# Tuning a minibinder against a phage protein

Target phage protein: MKNLEELKNRAIESGFKYAYGRFEEEVTPPHLIVTSPESDNFSADDKVFLKVNSLILELTTIKKDLEIENKIEENILYDVVWSKEETNIDDENVYNVSYFFEI

Starting minibinder, 86 residues: SNIIPMMIWYRIMKFLEKFGVEFDAELNKEAMEFFKKLLERLPDKEELIDFAKDKFYEAIQEMKKENGDGPIDPKELLRRGIEKAN

The predicted pose of the binder on its target:
Amino acid sequence: MKNLEELKNRAIESGFKYAYGRFEEEVTPPHLIVTSPESDNFSADDKVFLKVNSLILELTTIKKDLEIENKIEENILYDVVWSKEETNIDDENVYNVSYFFEI
Amino acid sequence: SNIIPMMIWYRIMKFLEKFGVEFDAELNKEAMEFFKKLLERLPDKEELIDFAKDKFYEAIQEMKKENGDGPIDPKELLRRGIEKAN
């Protein structure tokens, strides 16, 4: 994976609702949101020449779904080193899995 | 690689957001750099996270005692939390 556009294309081709930063309208799970802790506005390649972008891909589902997780790992994140953390967010009866990786 | 420091800080940041504190990119970079160094001294990720949560919670309690129920400054919280964790 070379850049955020390729990440977006993989997510869309895999059938996911996808946004960088946030969705502008309410979106029902399952969906993907990508953020970078090192950027307040978007990808770092517009004003700073970075070798690596630190990214968080956040999956939100209505229930724990290993088939969706496998789909992300095999079809989207197959060429990066990643770590994942599961957060149990019960305020809306959803599950949240965050993938941490670098490009 | 910043994957593990990023994941550690993300878990701590989410804990701190429960107290109404948000962090910008500059503070996130500073935190990730600190946790990268701390991981060299305390390589067990879960122990490091628990230790850091305790130190940042202590800082929150001190700031509340000093300033009352007002908003907590994220830059000052990070500075105090890092100091206590050193």
């Amino acid at each position: 994976m070379k850049n955020l556009e390729e990440l977006k294309n993989r997510a869309i081709e895999s059938g996911f609702k996808y946004a960088y930063g946030r969705f502008e309208e309410e979106v029902t799970p399952p969906h993907l949101i990508v953020t970078s802790p090192e950027s307040d506005n978007f990808s770092a390649d517009d004003k700073v020449f970075l070798k690596v972008n630190s990214l968080i891909l956040e999956l939100t589902t209505i229930k724990k779904d290993l088939e969706i997780e496998n789909k992300i790992e095999e079809n989207i994140l197959y060429d990066v080193v990643w770590s994942k953390e599961e957060t149990n967010i019960d305020d809306e009866n959803v599950y949240n899995v965050s993938y941490f990786f670098e490009i | 690689s910043n994957i593990i420091p990023m994941m550690i800080w993300y878990r701590i940041m989410k804990f701190l957001e429960k107290f109404g504190v948000e962090f910008d990119a500059e503070l996130n970079k500073e935190a990730m750099e600190f946790f990268k160094k701390l991981l060299e001294r305390l390589p067990d990720k879960e122990e490091l996270i628990d230790f850091a949560k305790d130190k940042f919670y202590e800082a929150i309690q001190e700031m509340k005692k000093e300033n009352g129920d007002g908003p907590i400054d994220p830059k000052e919280l990070l500075r105090r939390g890092i100091e206590k964790a050193n």

The site combines target strand residues, including I56, E85, F100 and E102, with the target's P37 to D40 loop. The binder's first helix lies across the strands, its second meets the loop, and its third approaches target E85. Every structure and outcome here is computed, and nobody has measured binding.

Each mutant is made from and compared with the working design, the best so far. Residues belong to the binder unless marked as the target's.

## Mutant 1

Q: What does F19->Y do?

A: It is predicted to stabilize the complex and joins the working design. The change adds a hydroxyl in helix 1, but neither ring keeps a hold on the target, so contacts do not explain the gain.

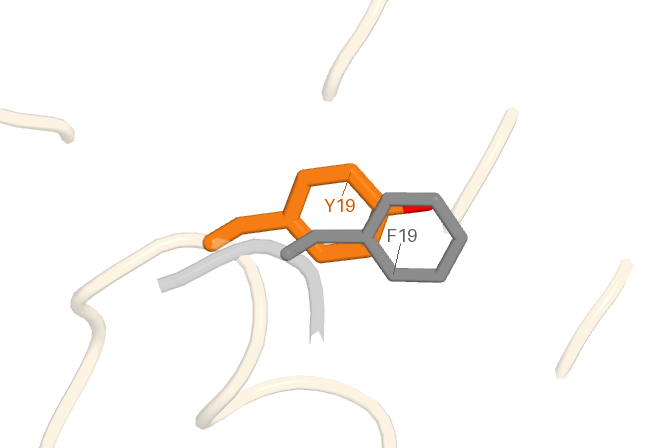
F19->Y, with the old side chain gray and the new orange; target residues, blue in other close-ups, are too distant to draw. Each close-up shows one of several predicted models, with close polar atoms joined by dashes; some don't hold up in repeat predictions, and the text doesn't count them.

## Mutant 2

Q: How does I4->L + I8->V + E30->Q fare?

A: It comes out ahead in the prediction, and all three changes are kept. These positions in helices 1 and 2 lack lasting target contact before and after. The benefit may be indirect and cannot be assigned to any one change.

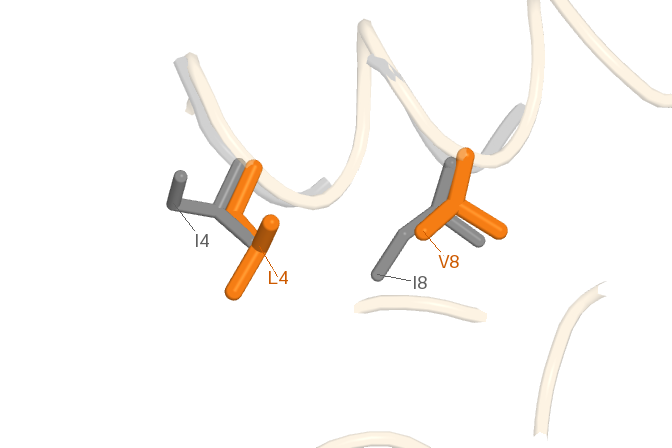
I4->L + I8->V, with no target residue near enough to show.

## Mutant 3

Q: What follows from M7->L + Y10->L + A25->G?

A: The predicted effect is strongly negative. In helix 1, L7 keeps target E85 and F100 but loses S83, while L10 keeps target I56 but loses F100. In helix 2, G25 gives up alanine's contacts with target E38, S39 and D40. Thinner packing is a plausible cause, and a new salt bridge from K14 to target E58 does not compensate.

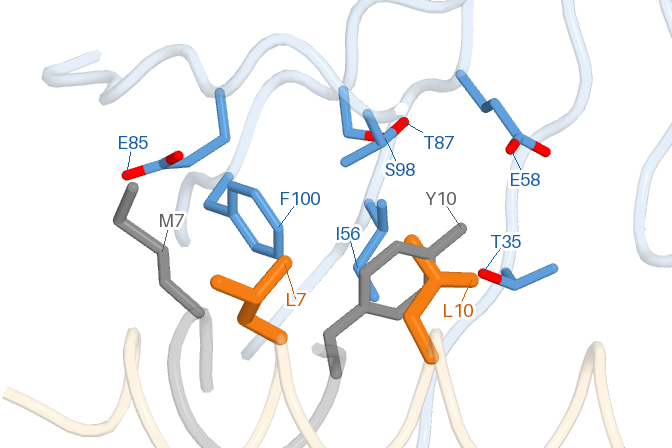
M7->L + Y10->L near target I56, E85 and F100.

## Mutant 4

Q: What happens with S1->A?

A: This mutant is expected to be a much weaker binder. The N-terminal serine hydrogen-bonds to target E102, whereas alanine does so only through its backbone, and I3 slips off target V81. The hydroxyl may help anchor this end of the chain.

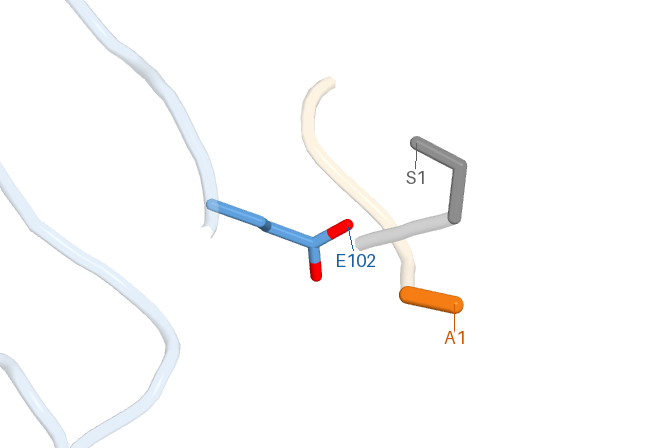
S1->A beside target E102.

## Mutant 5

Q: How does M6->F + A25->S + D69->G compare?

A: It falls far behind in the prediction. F6 retains methionine's partners and adds target L55. S25 hydrogen-bonds to target D40 but loses alanine's packing on target E38 and S39, while loop position 69 stays out of contact. S1 also loses its bond to target E102. The rigid ring may shift helix 1, though its effect is not isolated.

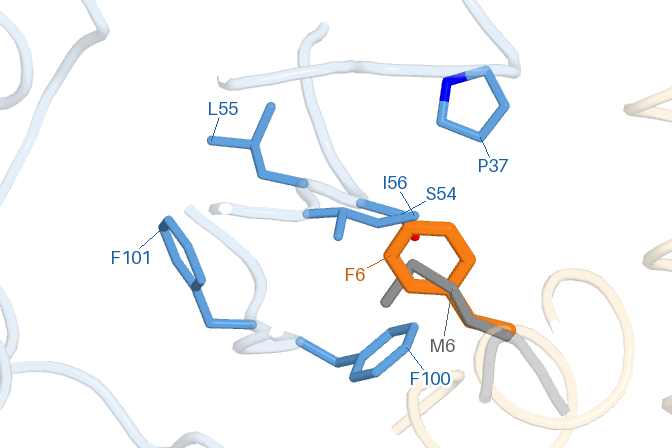
M6->F among target P37, S54, L55, I56 and F100.

## Mutant 6

Q: What is the effect of M7->I?

A: It is predicted to destabilize the complex. Like leucine earlier, isoleucine touches target E85 and F100 but misses S83. Packing by R11 on target E85 and I3 on target V81 also goes, as does S1's hydrogen bond. Methionine's longer, unbranched chain seems better able to span this surface.

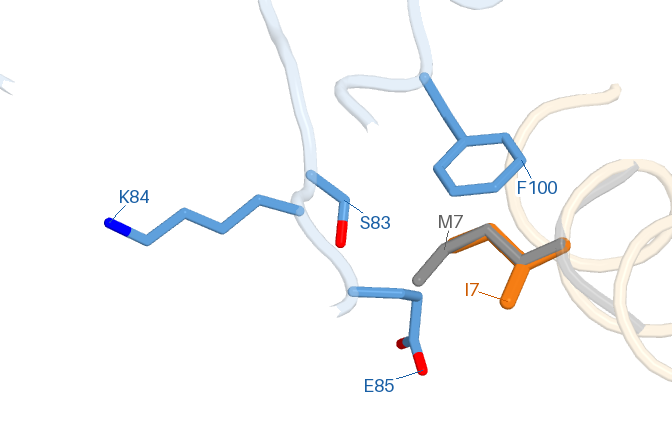
M7->I near target S83, E85 and F100.

## Mutant 7

Q: Where does M6->W land?

A: Far behind in the prediction. Methionine nestles among target P37, S54, I56 and F100. Tryptophan loses target S54, while S1 and I3 release target E102 and V81, respectively. Together with F6, this suggests that the largely hydrophobic patch suits a flexible chain better than a bulky ring.

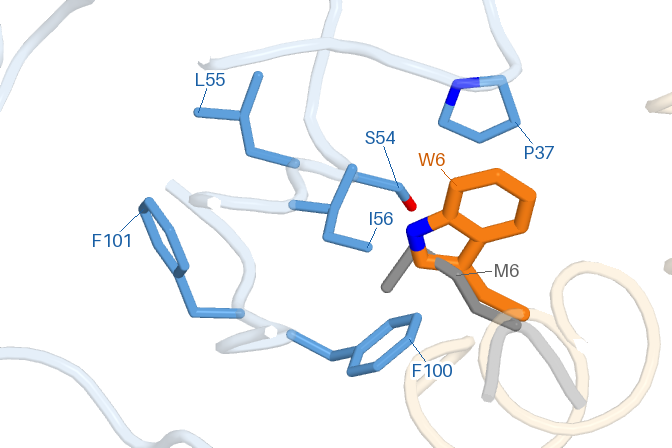
M6->W amid target P37, S54, I56 and F100.

## Mutant 8

Q: What does M13->K + E17->R + D24->N do?

A: The predicted effect is about neutral, and the working design stays. Positions 13 and 17 in helix 1 have no persistent target partner, and loop residue 24 only grazes target D40 either way. The added positive charge seems too peripheral to exploit this acidic site.

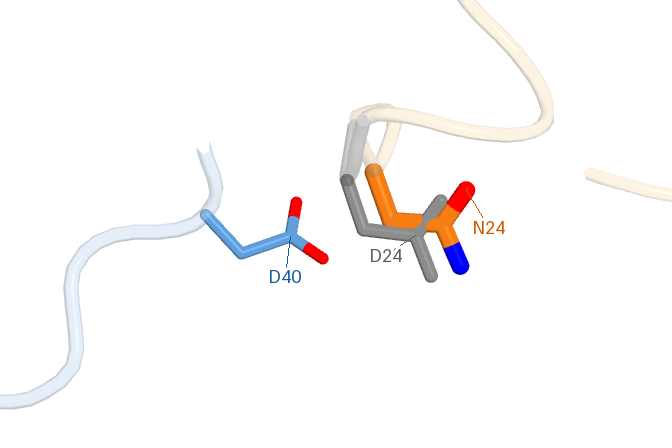
D24->N near target D40.

## Mutant 9

Q: How does E22->H + F23->I + M32->L fare?

A: A much weaker binder is expected. In the loop, H22 rests against target F42, which glutamate only brushes, and position 23 remains unengaged. In helix 2, L32 keeps methionine's contact with target P37. However, I3, M6 and A25 lose target E102, I56 and E38, respectively, suggesting a wider shift whose source is unresolved.

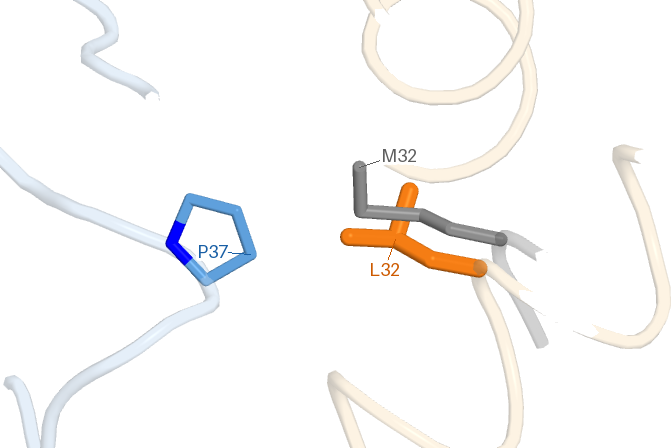
M32->L beside target P37.

## Mutant 10

Q: What comes of R11->K?

A: The predicted effect is negative. Lysine preserves the salt bridge from helix 1 to target E85 but not arginine's packing against it, and M7 loses target S83. Arginine's broad, flat end apparently offers more than charge.

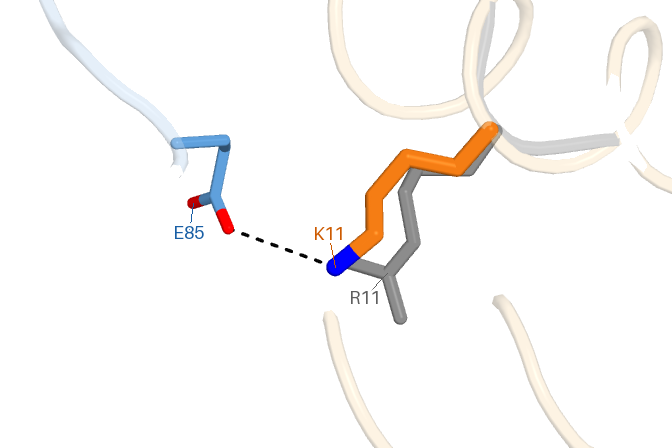
R11->K next to target E85.

## Mutant 11

Q: What happens with N28->W?

A: It is predicted to destabilize the complex greatly. Asparagine, in helix 2, lies against target P37 and hydrogen-bonds to its backbone. Tryptophan spreads onto target E38 and S54 but forfeits that bond, and both M6 and M32 lose target P37. The large ring probably crowds out its neighbours.

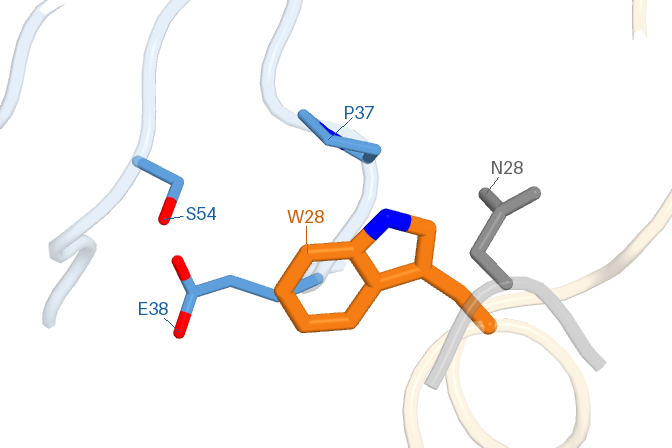
N28->W with target P37, E38 and S54.

## Mutant 12

Q: How does Y10->H compare?

A: It comes out roughly level in the prediction and is not adopted. Histidine covers target I56 and F100 as tyrosine does. Since leucine here misses target F100, a flat ring may be the useful feature.

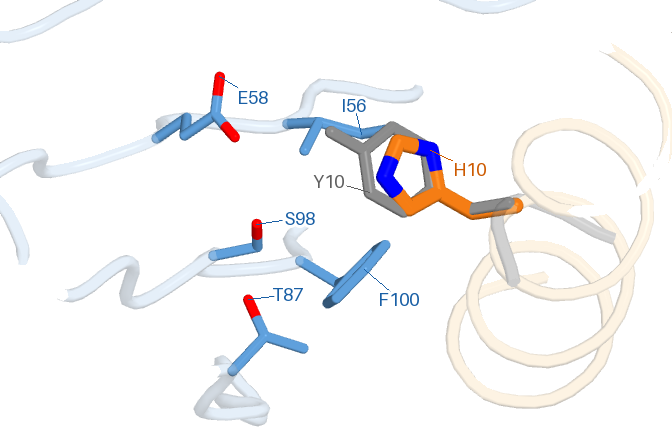
Y10->H near target I56 and F100.

## Mutant 13

Q: What is the effect of K45->H?

A: The mutant is expected to be a far weaker binder. Lysine reaches from helix 3 to form a salt bridge with target E85. Histidine loses that link, probably because it is shorter and mostly uncharged, and M7 parts from target S83.

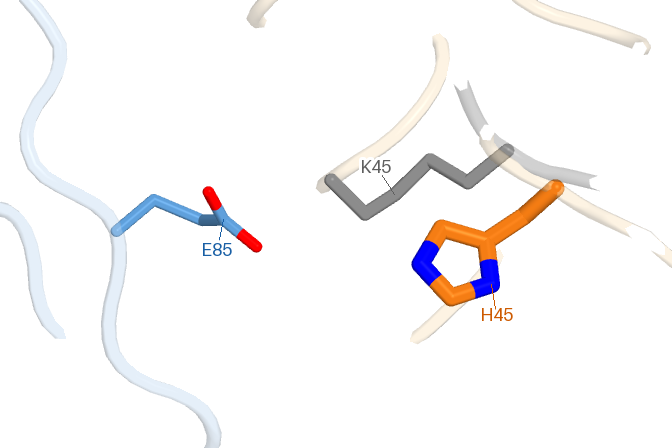
K45->H shown with target E85.

## Mutant 14

Q: What does I3->N do?

A: Its predicted effect is sharply negative. At the start of helix 1, isoleucine sits against target V81, F101 and E102, whereas asparagine meets only target F100. A polar amide appears poorly suited to replace this hydrophobic packing.

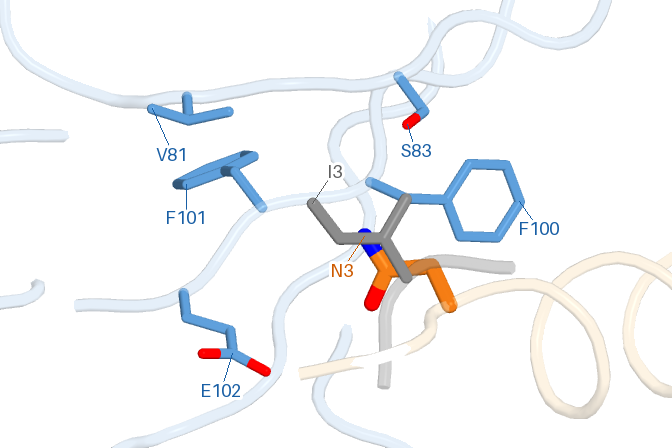
I3->N among target V81, F100, F101 and E102.

## Mutant 15

Q: What follows from N2->H + E22->S + F23->Y?

A: The combination is predicted to destabilize the complex severely. Near the N-terminus, H2 hydrogen-bonds to target E102 in place of N2's backbone bond, and S1's bond disappears. S22 loses the faint touch on target F42, and position 23 still has no partner. Disturbed terminal bonding may be responsible, but the other changes could contribute.

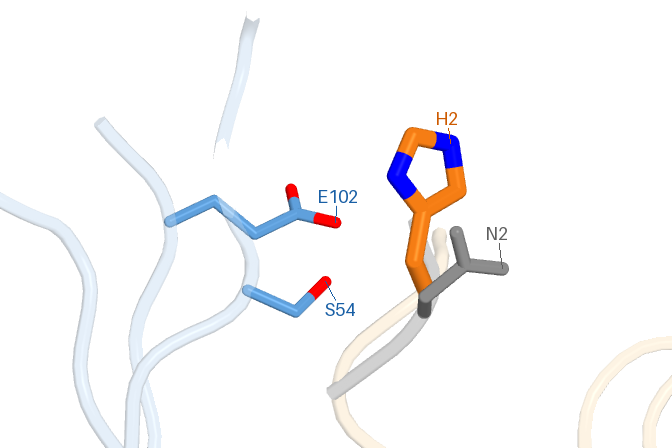
N2->H near target S54 and E102.

## Mutant 16

Q: How does A25->P fare?

A: Predicted stability is essentially unchanged, so the working design stands. Proline retains packing on target E38 and S39 but, having no amide hydrogen, loses the backbone bond to target D40. Packing may matter more here than that bond.

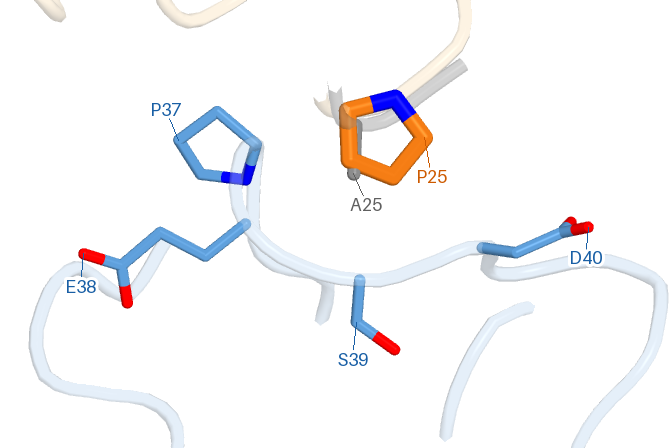
A25->P alongside target E38, S39 and D40.

## The resulting design

The best design is mutant 2, carrying I4->L + I8->V + F19->Y + E30->Q. It comes out far ahead of the start in the prediction, with a confidently modelled interface. Relative to the start, M7 reaches target S83, R11 adds packing on target E85, and K18 forms a salt bridge with target D90. None of the changed residues steadily touches the target, so how they help is uncertain.

Final sequence: SNILPMMVWYRIMKFLEKYGVEFDAELNKQAMEFFKKLLERLPDKEELIDFAKDKFYEAIQEMKKENGDGPIDPKELLRRGIEKAN

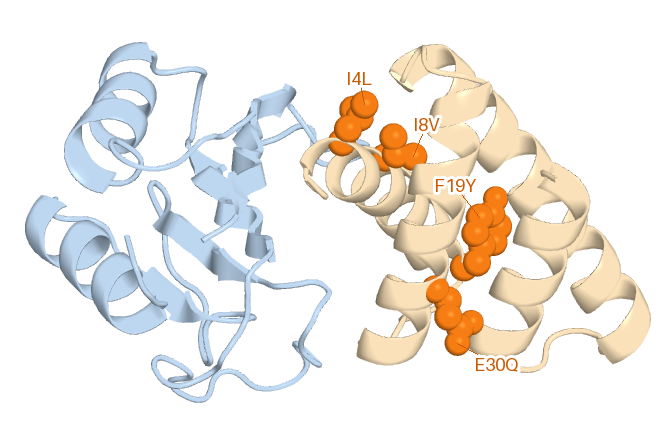
The final complex, with the target pale blue, the binder pale orange and side chains that differ from the start as orange spheres.

## What this target wants

The predictions favor hydrophobic packing across the target's strands: isoleucine at binder position 3, flexible methionines at 6 and 7, and a tyrosine or histidine ring at 10. Around this patch, they favor S1 and the N2 backbone bonding to target E102, and long, positive R11 and K45 pairing with target E85. Along the target's loop, they favor compact alanine or proline at 25 and a hydrogen-bonding asparagine at 28.

They disfavor bulky rings at 6 and 28, branching at 7, a polar amide at 3, and losing either the hydroxyl at 1 or the charge at 45. New contacts tend not to pay off in these models when existing ones are displaced.